Researcher: The starting design is an antibody Fv against a UPF0033 domain-containing protein from the TACK group, possibly just one domain of it.

Target: MSSLKIYKELDLTSSSCAGPIGELSSVIDELRDGEAVKVILGDEATKKDITLWSKKKGLKIVQESQEGSKYVLLISK

Starting design: VH: QVQLVQSGAEVKKPGASVKVSCKAFGYTFTKSVIHWVRQAPGQGLEWVGWIHVALDFARYAQKFQGRVTMTRDTSISTAYMELSRLRSDDTAVYYCARSPDTKTARLDSWGQGTMVTVSS VL: DIQMTQSPSSVSASVGDRVTIACQASQYVDNWLNWYQQRPGKAPQLLIYKASNLQSGVPSRFSGSGSGTDFTLTINSLQPEDFATYYCQQGKSTNSTFGGGTKLEIK

This is the structural model for those sequences.
Amino acid sequence: MSSLKIYKELDLTSSSCAGPIGELSSVIDELRDGEAVKVILGDEATKKDITLWSKKKGLKIVQESQEGSKYVLLISK
Amino acid sequence: QVQLVQSGAEVKKPGASVKVSCKAFGYTFTKSVIHWVRQAPGQGLEWVGWIHVALDFARYAQKFQGRVTMTRDTSISTAYMELSRLRSDDTAVYYCARSPDTKTARLDSWGQGTMVTVSS
Amino acid sequence: DIQMTQSPSSVSASVGDRVTIACQASQYVDNWLNWYQQRPGKAPQLLIYKASNLQSGVPSRFSGSGSGTDFTLTINSLQPEDFATYYCQQGKSTNSTFGGGTKLEIK
Repeated sequence: MSSLKIYKELDLTSSSCAGPIGELSSVIDELRDGEAVKVILGDEATKKDITLWSKKKGLKIVQESQEGSKYVLLISK
Repeated sequence: QVQLVQSGAEVKKPGASVKVSCKAFGYTFTKSVIHWVRQAPGQGLEWVGWIHVALDFARYAQKFQGRVTMTRDTSISTAYMELSRLRSDDTAVYYCARSPDTKTARLDSWGQGTMVTVSS
Repeated sequence: DIQMTQSPSSVSASVGDRVTIACQASQYVDNWLNWYQQRPGKAPQLLIYKASNLQSGVPSRFSGSGSGTDFTLTINSLQPEDFATYYCQQGKSTNSTFGGGTKLEIK
């Protein structure tokens, strides 16, 4: 929990349609136990997509927050 | 040359299901997103959803949630859209279209369309 | 979902005219806006992507401009083959949406 290391930060606010899922998938392939990826998203629909896909892949959303119009997720294995 | 070839016209009764196929040629199928777009007679284009071919992950327009399923079979480079609990207002031409990248959502190749007629 | 409003719904013009078609998004879409042409009985064809980029094989008399919420398709020196219906489409959100269309008719 407090020992999770942020491996990479993905700003996906300028990615559209299916782009966010594809970029996250590539980074997840590099992710190790004890690491997380920080994902920044520009809309709620994309957040729902990422959440659904993460659950399907057995990933954990360990933290979520909102900064103005942006959604921030921490995702681990 | 990029080509999308769809299955033939279907006539269905209300309450039935229809499954439309879209076979891709001339490019690496797994490097695309396939969108489904319909057009009722005399009407405009209506986005139904997309499937990310490599990831086997689909997203649907809200009005179709619970009635549409998009799938694909990468071994035969074919995408599918199945629409259930058909109503007369589902009568439309259904197009598949390719987005060659995931960032622009541009639909640069379209299938010929599949007419689905729902009548009692 | 992001609503796309096209205007006018139809326009009559002559060969050689310049025509401008507008598309307005209900929310900011940056430049993730595409334009399509659909001739009667045919599938749509991509004209413009990312607001202003001409798709390969599309004549240079077509151009697109705009960003944010307000977009324009311009057709300079109309040709007989340009009489068709035109649609905008936003690709900013995961749920893409189309405008209602603009039918371009011969005067």

How does it sit?

Modeller: Every structure and outcome here is computed, not measured. Numbering is sequential along each chain; binder residues carry VH or VL, and the rest belong to the target.

VH F57 lies against the target's helical residues I21, L52 and W53, and VH L55 against I21 and S25. VH R59 forms a salt bridge with D49, to which VL T94 hydrogen-bonds. The target loop from T13 to A18 meets both chains, including VH W50, VH T102, VL W32 and VL K92. Each step is compared with the best design so far, the template.

Researcher: What does VH T102L in CDR-H3 do?

Modeller: It comes out level in the prediction, so the template stays. Leucine loses threonine's contact with A18 but keeps the hydrogen bond to G19, which runs between backbones and needs no particular side chain.

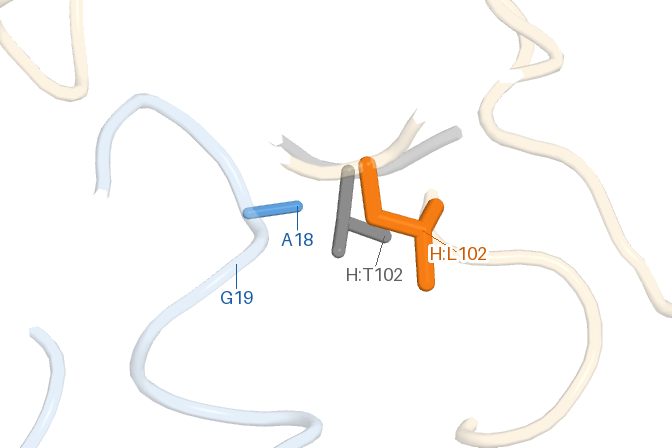
VH T102L beside target A18 and G19, with the old side chain gray, the new one orange and target residues blue. These views use one predicted model apiece and draw its polar contacts as dashes; the text follows the consensus of the predictions, so the two can differ.

Researcher: And VH L55G, VH F57R and VH T104V together?

Modeller: They come out far behind, with no reliable pose. VH T104 only grazed S16, whereas the leucine and phenylalanine covered the helical surface around I21. Losing that hydrophobic cover is a plausible cause, though this step isolates no edit.

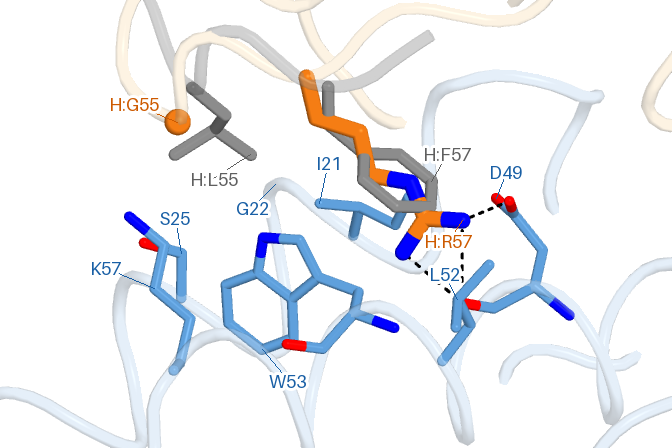
VH F57R and VH L55G near target I21, S25, L52 and W53.

Researcher: What about VL T94A in CDR-L3?

Modeller: That comes out ahead and becomes the template. Alanine keeps the contact with A45 and gives up D49, hydrogen bond included. VH R59 now rests against A45 and bonds to its backbone, while VH D56 loses its bond to K56. The smaller side chain may let the arginine settle better.

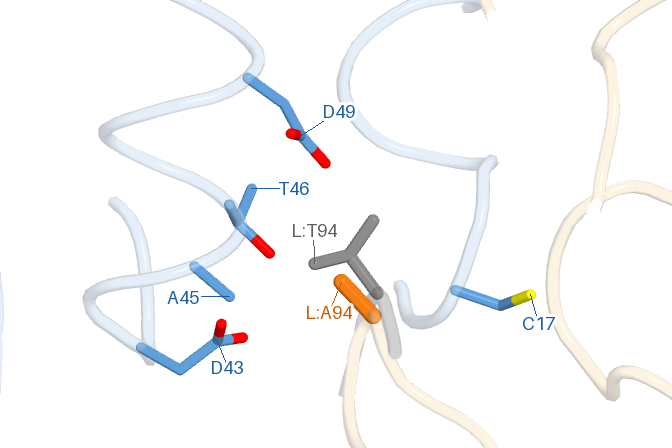
VL T94A with target A45, T46 and D49.

Researcher: How does VH F57T in CDR-H2 fare?

Modeller: The prediction puts it far behind. The ring spanned I21, D49, L52 and W53, and with threonine the binder has no dependable placement. A short, polar side chain probably cannot cover that largely hydrophobic patch.

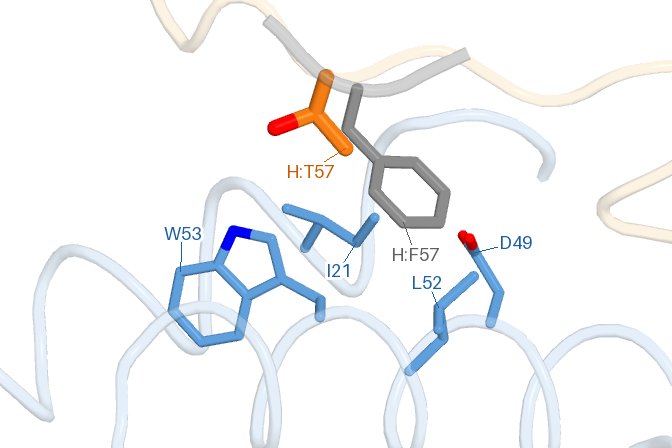
VH F57T facing target I21, D49, L52 and W53.

Researcher: Suppose VH W50Y, VH A105W and VL K92L are combined.

Modeller: That variant falls far behind. In the template, VH W50 touches C17 and A18, VH A105 touches C17, and VL K92 bonds to the T13 backbone. The new pose is uncertain, so crowding by the added tryptophan is only one possibility.

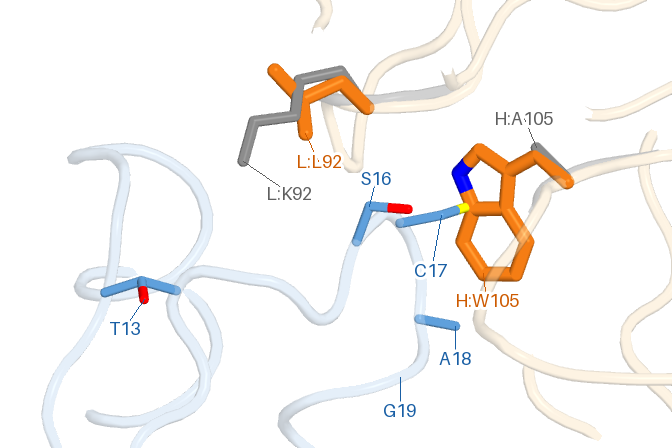
VL K92L and VH A105W laid onto the template's pose, near target T13, S16 and C17.

Researcher: And VH F57L with VH T102R and VL S93R?

Modeller: Far behind as well, again without a settled pose. VH T102 bonded to the G19 backbone, and VL S93 only brushed C17. Removing the ring at VH 57 may hurt, as it seems to with threonine, but the added positive charges could also matter.

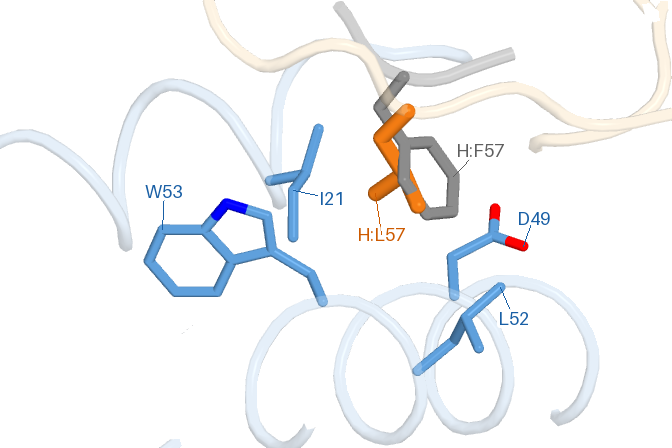
VH F57L with target I21, D49, L52 and W53.

Researcher: What happens with VH T102I?

Modeller: It ties with the template and is not kept. Packing against G19 replaces the backbone hydrogen bond to it. Together with the leucine result, this suggests that threonine's hydroxyl is dispensable.

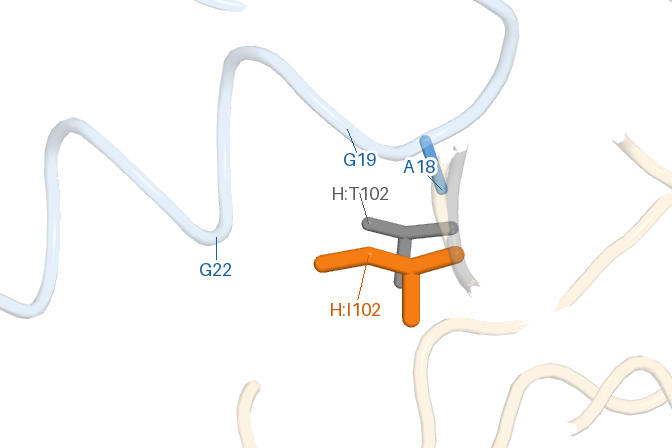
VH T102I beside target A18, G19 and G22.

Researcher: What about VH H52Y in CDR-H2?

Modeller: Tyrosine comes out ahead and is carried forward. Histidine hardly reached A18 and G22, while the larger ring lies against both, probably because such small residues leave it room. VH K103 also gains contact with G19 and a salt bridge to E23, and VL K92 bonds to the S15 backbone, though VH V33 leaves A18.

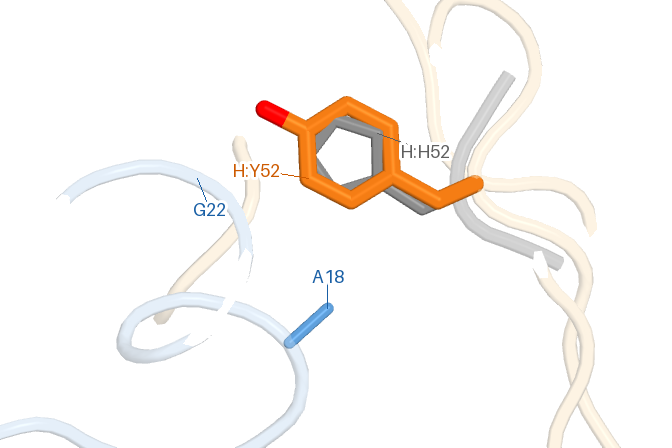
VH H52Y with target A18 and G22.

Researcher: How do VH R59G, VH T102Y and VL K92E do together?

Modeller: They land far behind, with no trustworthy pose. Glycine cannot make arginine's salt bridge to D49, glutamate cannot donate lysine's hydrogen bonds to T13 and S15, and tyrosine adds bulk beside A18. Any of these could contribute.

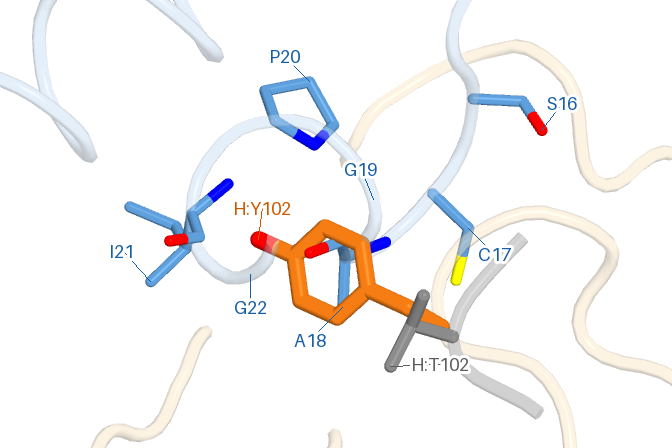
VH T102Y laid onto the template's pose, along target S16 to G22.

Researcher: And VH L55Y in CDR-H2?

Modeller: It comes out far behind in the prediction. Tyrosine touches S25 and hydrogen-bonds to it, but loses leucine's contact with I21. VL G91 gains a bond to S16, yet VL K92 loses those to S15 and C17, and VH K103 leaves G19. The larger ring may shift the whole fit.

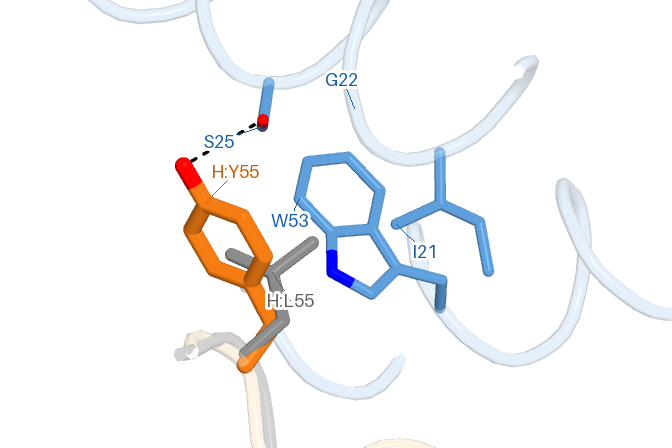
VH L55Y near target I21, G22, S25 and W53.

Researcher: What does VH H35A in CDR-H1 do?

Modeller: It puts the design far behind and leaves the pose unresolved. Histidine only skims C17, so the contacts do not explain this. It may support neighbouring binder loops.

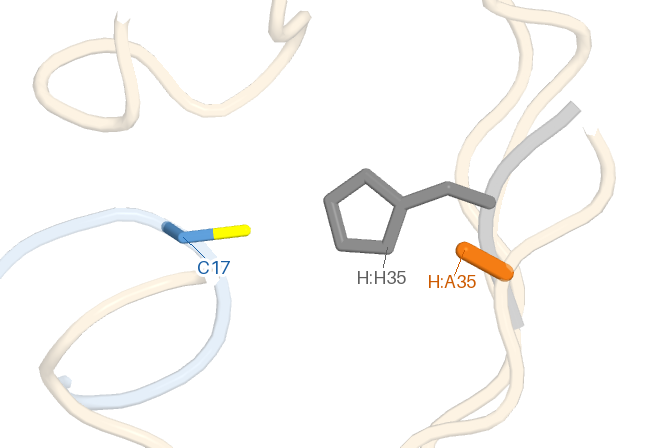
VH H35A beside target C17.

Researcher: What about VH S99M, VL G91A and VL A94S?

Modeller: Together they come out ahead and form the new template. VH M99 in CDR-H3 lightly touches C17 and A18, where serine had no lasting contact. VL A91 keeps glycine's backbone bond with C17, and VL S94 hydrogen-bonds to D49, which alanine only brushed. VH T102 trades backbone bonds with A18 and G19 for one to S16, and VH R59 reaches L52 but loses its bond to A45. This step alone cannot divide the credit.

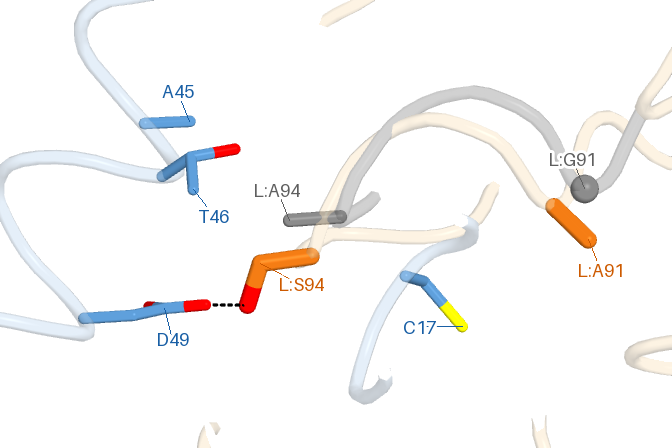
VL A94S and VL G91A with target C17, A45, T46 and D49.

Researcher: And VL S94A, restoring the alanine?

Modeller: The prediction places it ahead, so it is kept. Contact with A45 replaces the hydrogen bond to D49. VH R59 leaves L52 and regains the A45 backbone, and VH Y52 reaches I21. This echoes VL T94A, and implies that the previous gain comes from VH S99M, VL G91A or both.

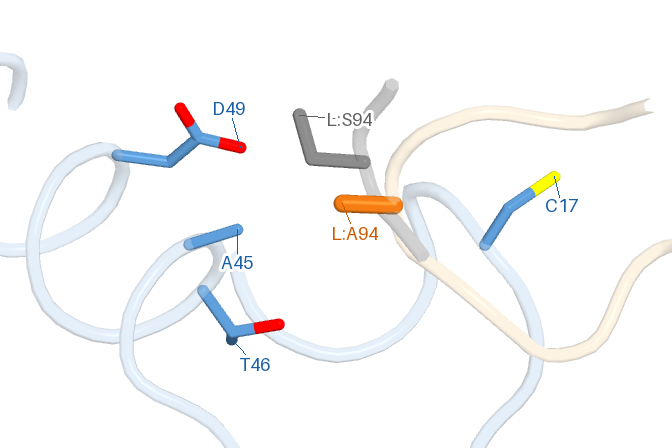
VL S94A near target A45, T46 and D49.

Researcher: How does VH Y52R compare?

Modeller: It comes out about even, and tyrosine stays. Arginine keeps A18 and I21, loses G22 and bonds to the A18 backbone. VH V33 gains A18, and VH W50 takes over contact with C17 from VH M99. Reach may matter more here than aromaticity.

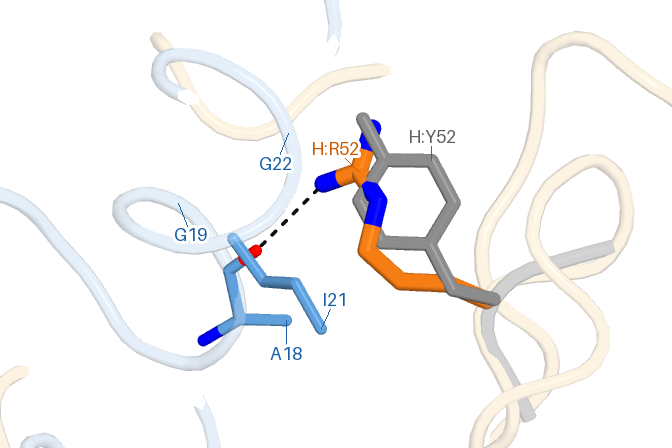
VH Y52R with target A18, I21 and G22.

Researcher: What of VH W50L, VH R59N and VH T102Y?

Modeller: That set comes out far behind. Leucine loses tryptophan's contact with A18, and asparagine touches D49 without the salt bridge or any hold on A45. Tyrosine keeps threonine's contacts and adds G22, which VH Y52 loses. VH L55 also leaves I21. The shortened side chains are plausible causes, but neither is isolated.

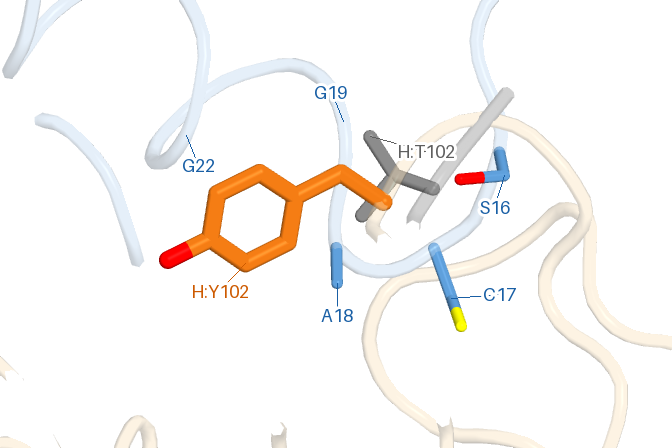
VH T102Y beside target S16, A18, G19 and G22.

Researcher: And VH L55Y on the present template?

Modeller: It comes out behind, by less than before. This time tyrosine retains both I21 and S25 and adds a backbone hydrogen bond to K56, so the contacts do not explain the setback. Both results fit a site that prefers leucine's smaller, aliphatic shape.

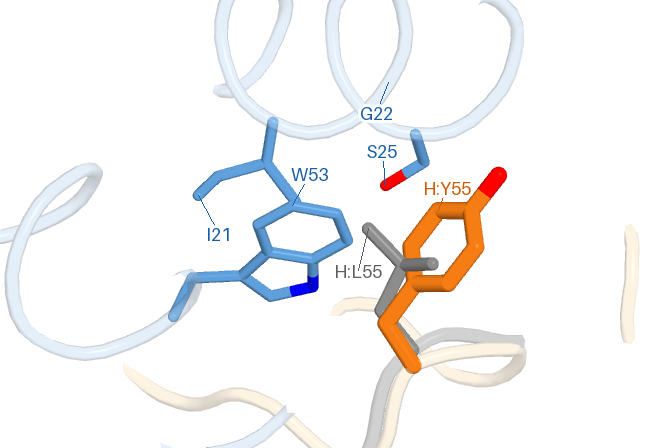
VH L55Y with target I21, G22, S25 and W53.

Researcher: What does VL A94P do?

Modeller: It draws level, so alanine remains. Proline keeps A45 and adds T46. Like alanine, it is compact and has no hydroxyl, which may be what suits this position.

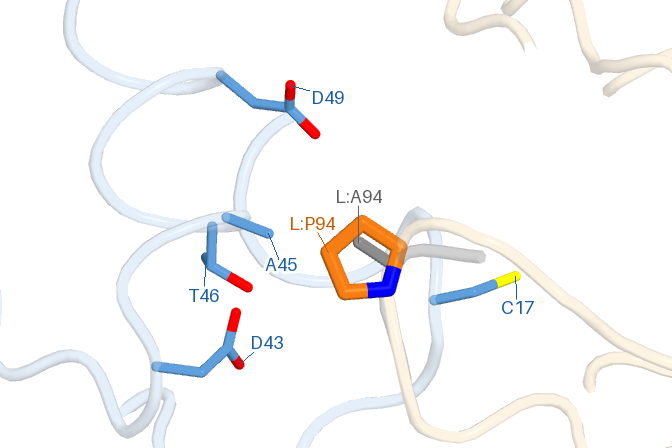
VL A94P beside target A45, T46 and D49.

Researcher: And VH F57Y?

Modeller: Tyrosine falls behind in the prediction. It keeps phenylalanine's contacts with I21, D49, L52 and W53 and adds a hydrogen bond to D49. Taking the hydroxyl out of water may cost more than that bond returns.

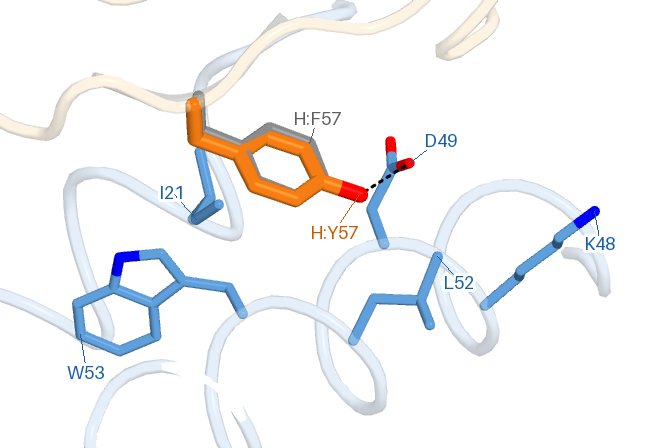
VH F57Y facing target I21, D49, L52 and W53.

Researcher: Which design is best overall?

Modeller: The one carrying VH H52Y, VH S99M, VL G91A and VL T94A. It comes out far ahead of the start, with a confidently predicted interface.

Final design: VH: QVQLVQSGAEVKKPGASVKVSCKAFGYTFTKSVIHWVRQAPGQGLEWVGWIYVALDFARYAQKFQGRVTMTRDTSISTAYMELSRLRSDDTAVYYCARMPDTKTARLDSWGQGTMVTVSS VL: DIQMTQSPSSVSASVGDRVTIACQASQYVDNWLNWYQQRPGKAPQLLIYKASNLQSGVPSRFSGSGSGTDFTLTINSLQPEDFATYYCQQAKSANSTFGGGTKLEIK

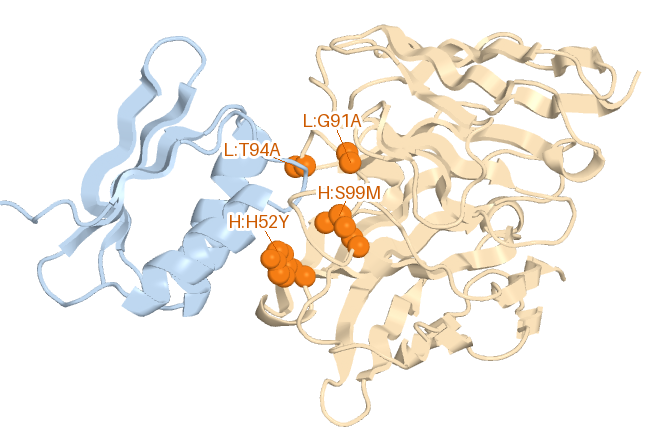
The whole final complex, with the target pale blue, the binder pale orange and side chains that differ from the start as orange spheres.

Researcher: What does this target want from a binder?

Modeller: On the helices, the predictions favor hydrophobic cover: phenylalanine at VH 57 over I21, L52 and W53, and leucine at VH 55 beside I21 and S25. They favor a long side chain at VH 52, tyrosine or arginine, and a compact nonpolar one at VL 94, alanine or proline, next to A45.

The best design pairs VH R59 with D49 and holds the target loop through VH W50, VH M99, VL W32, VL A91 and VL K92, though no step isolates their individual roles. VH 102 tolerates leucine or isoleucine.

The predictions disfavor threonine at VH 57, tyrosine at VH 55, and alanine in place of VH H35 despite its faint contact. They also disfavor hydroxyls aimed at D49 from VH 57 or VL 94: the hydrogen bond forms, yet the design without it comes out ahead.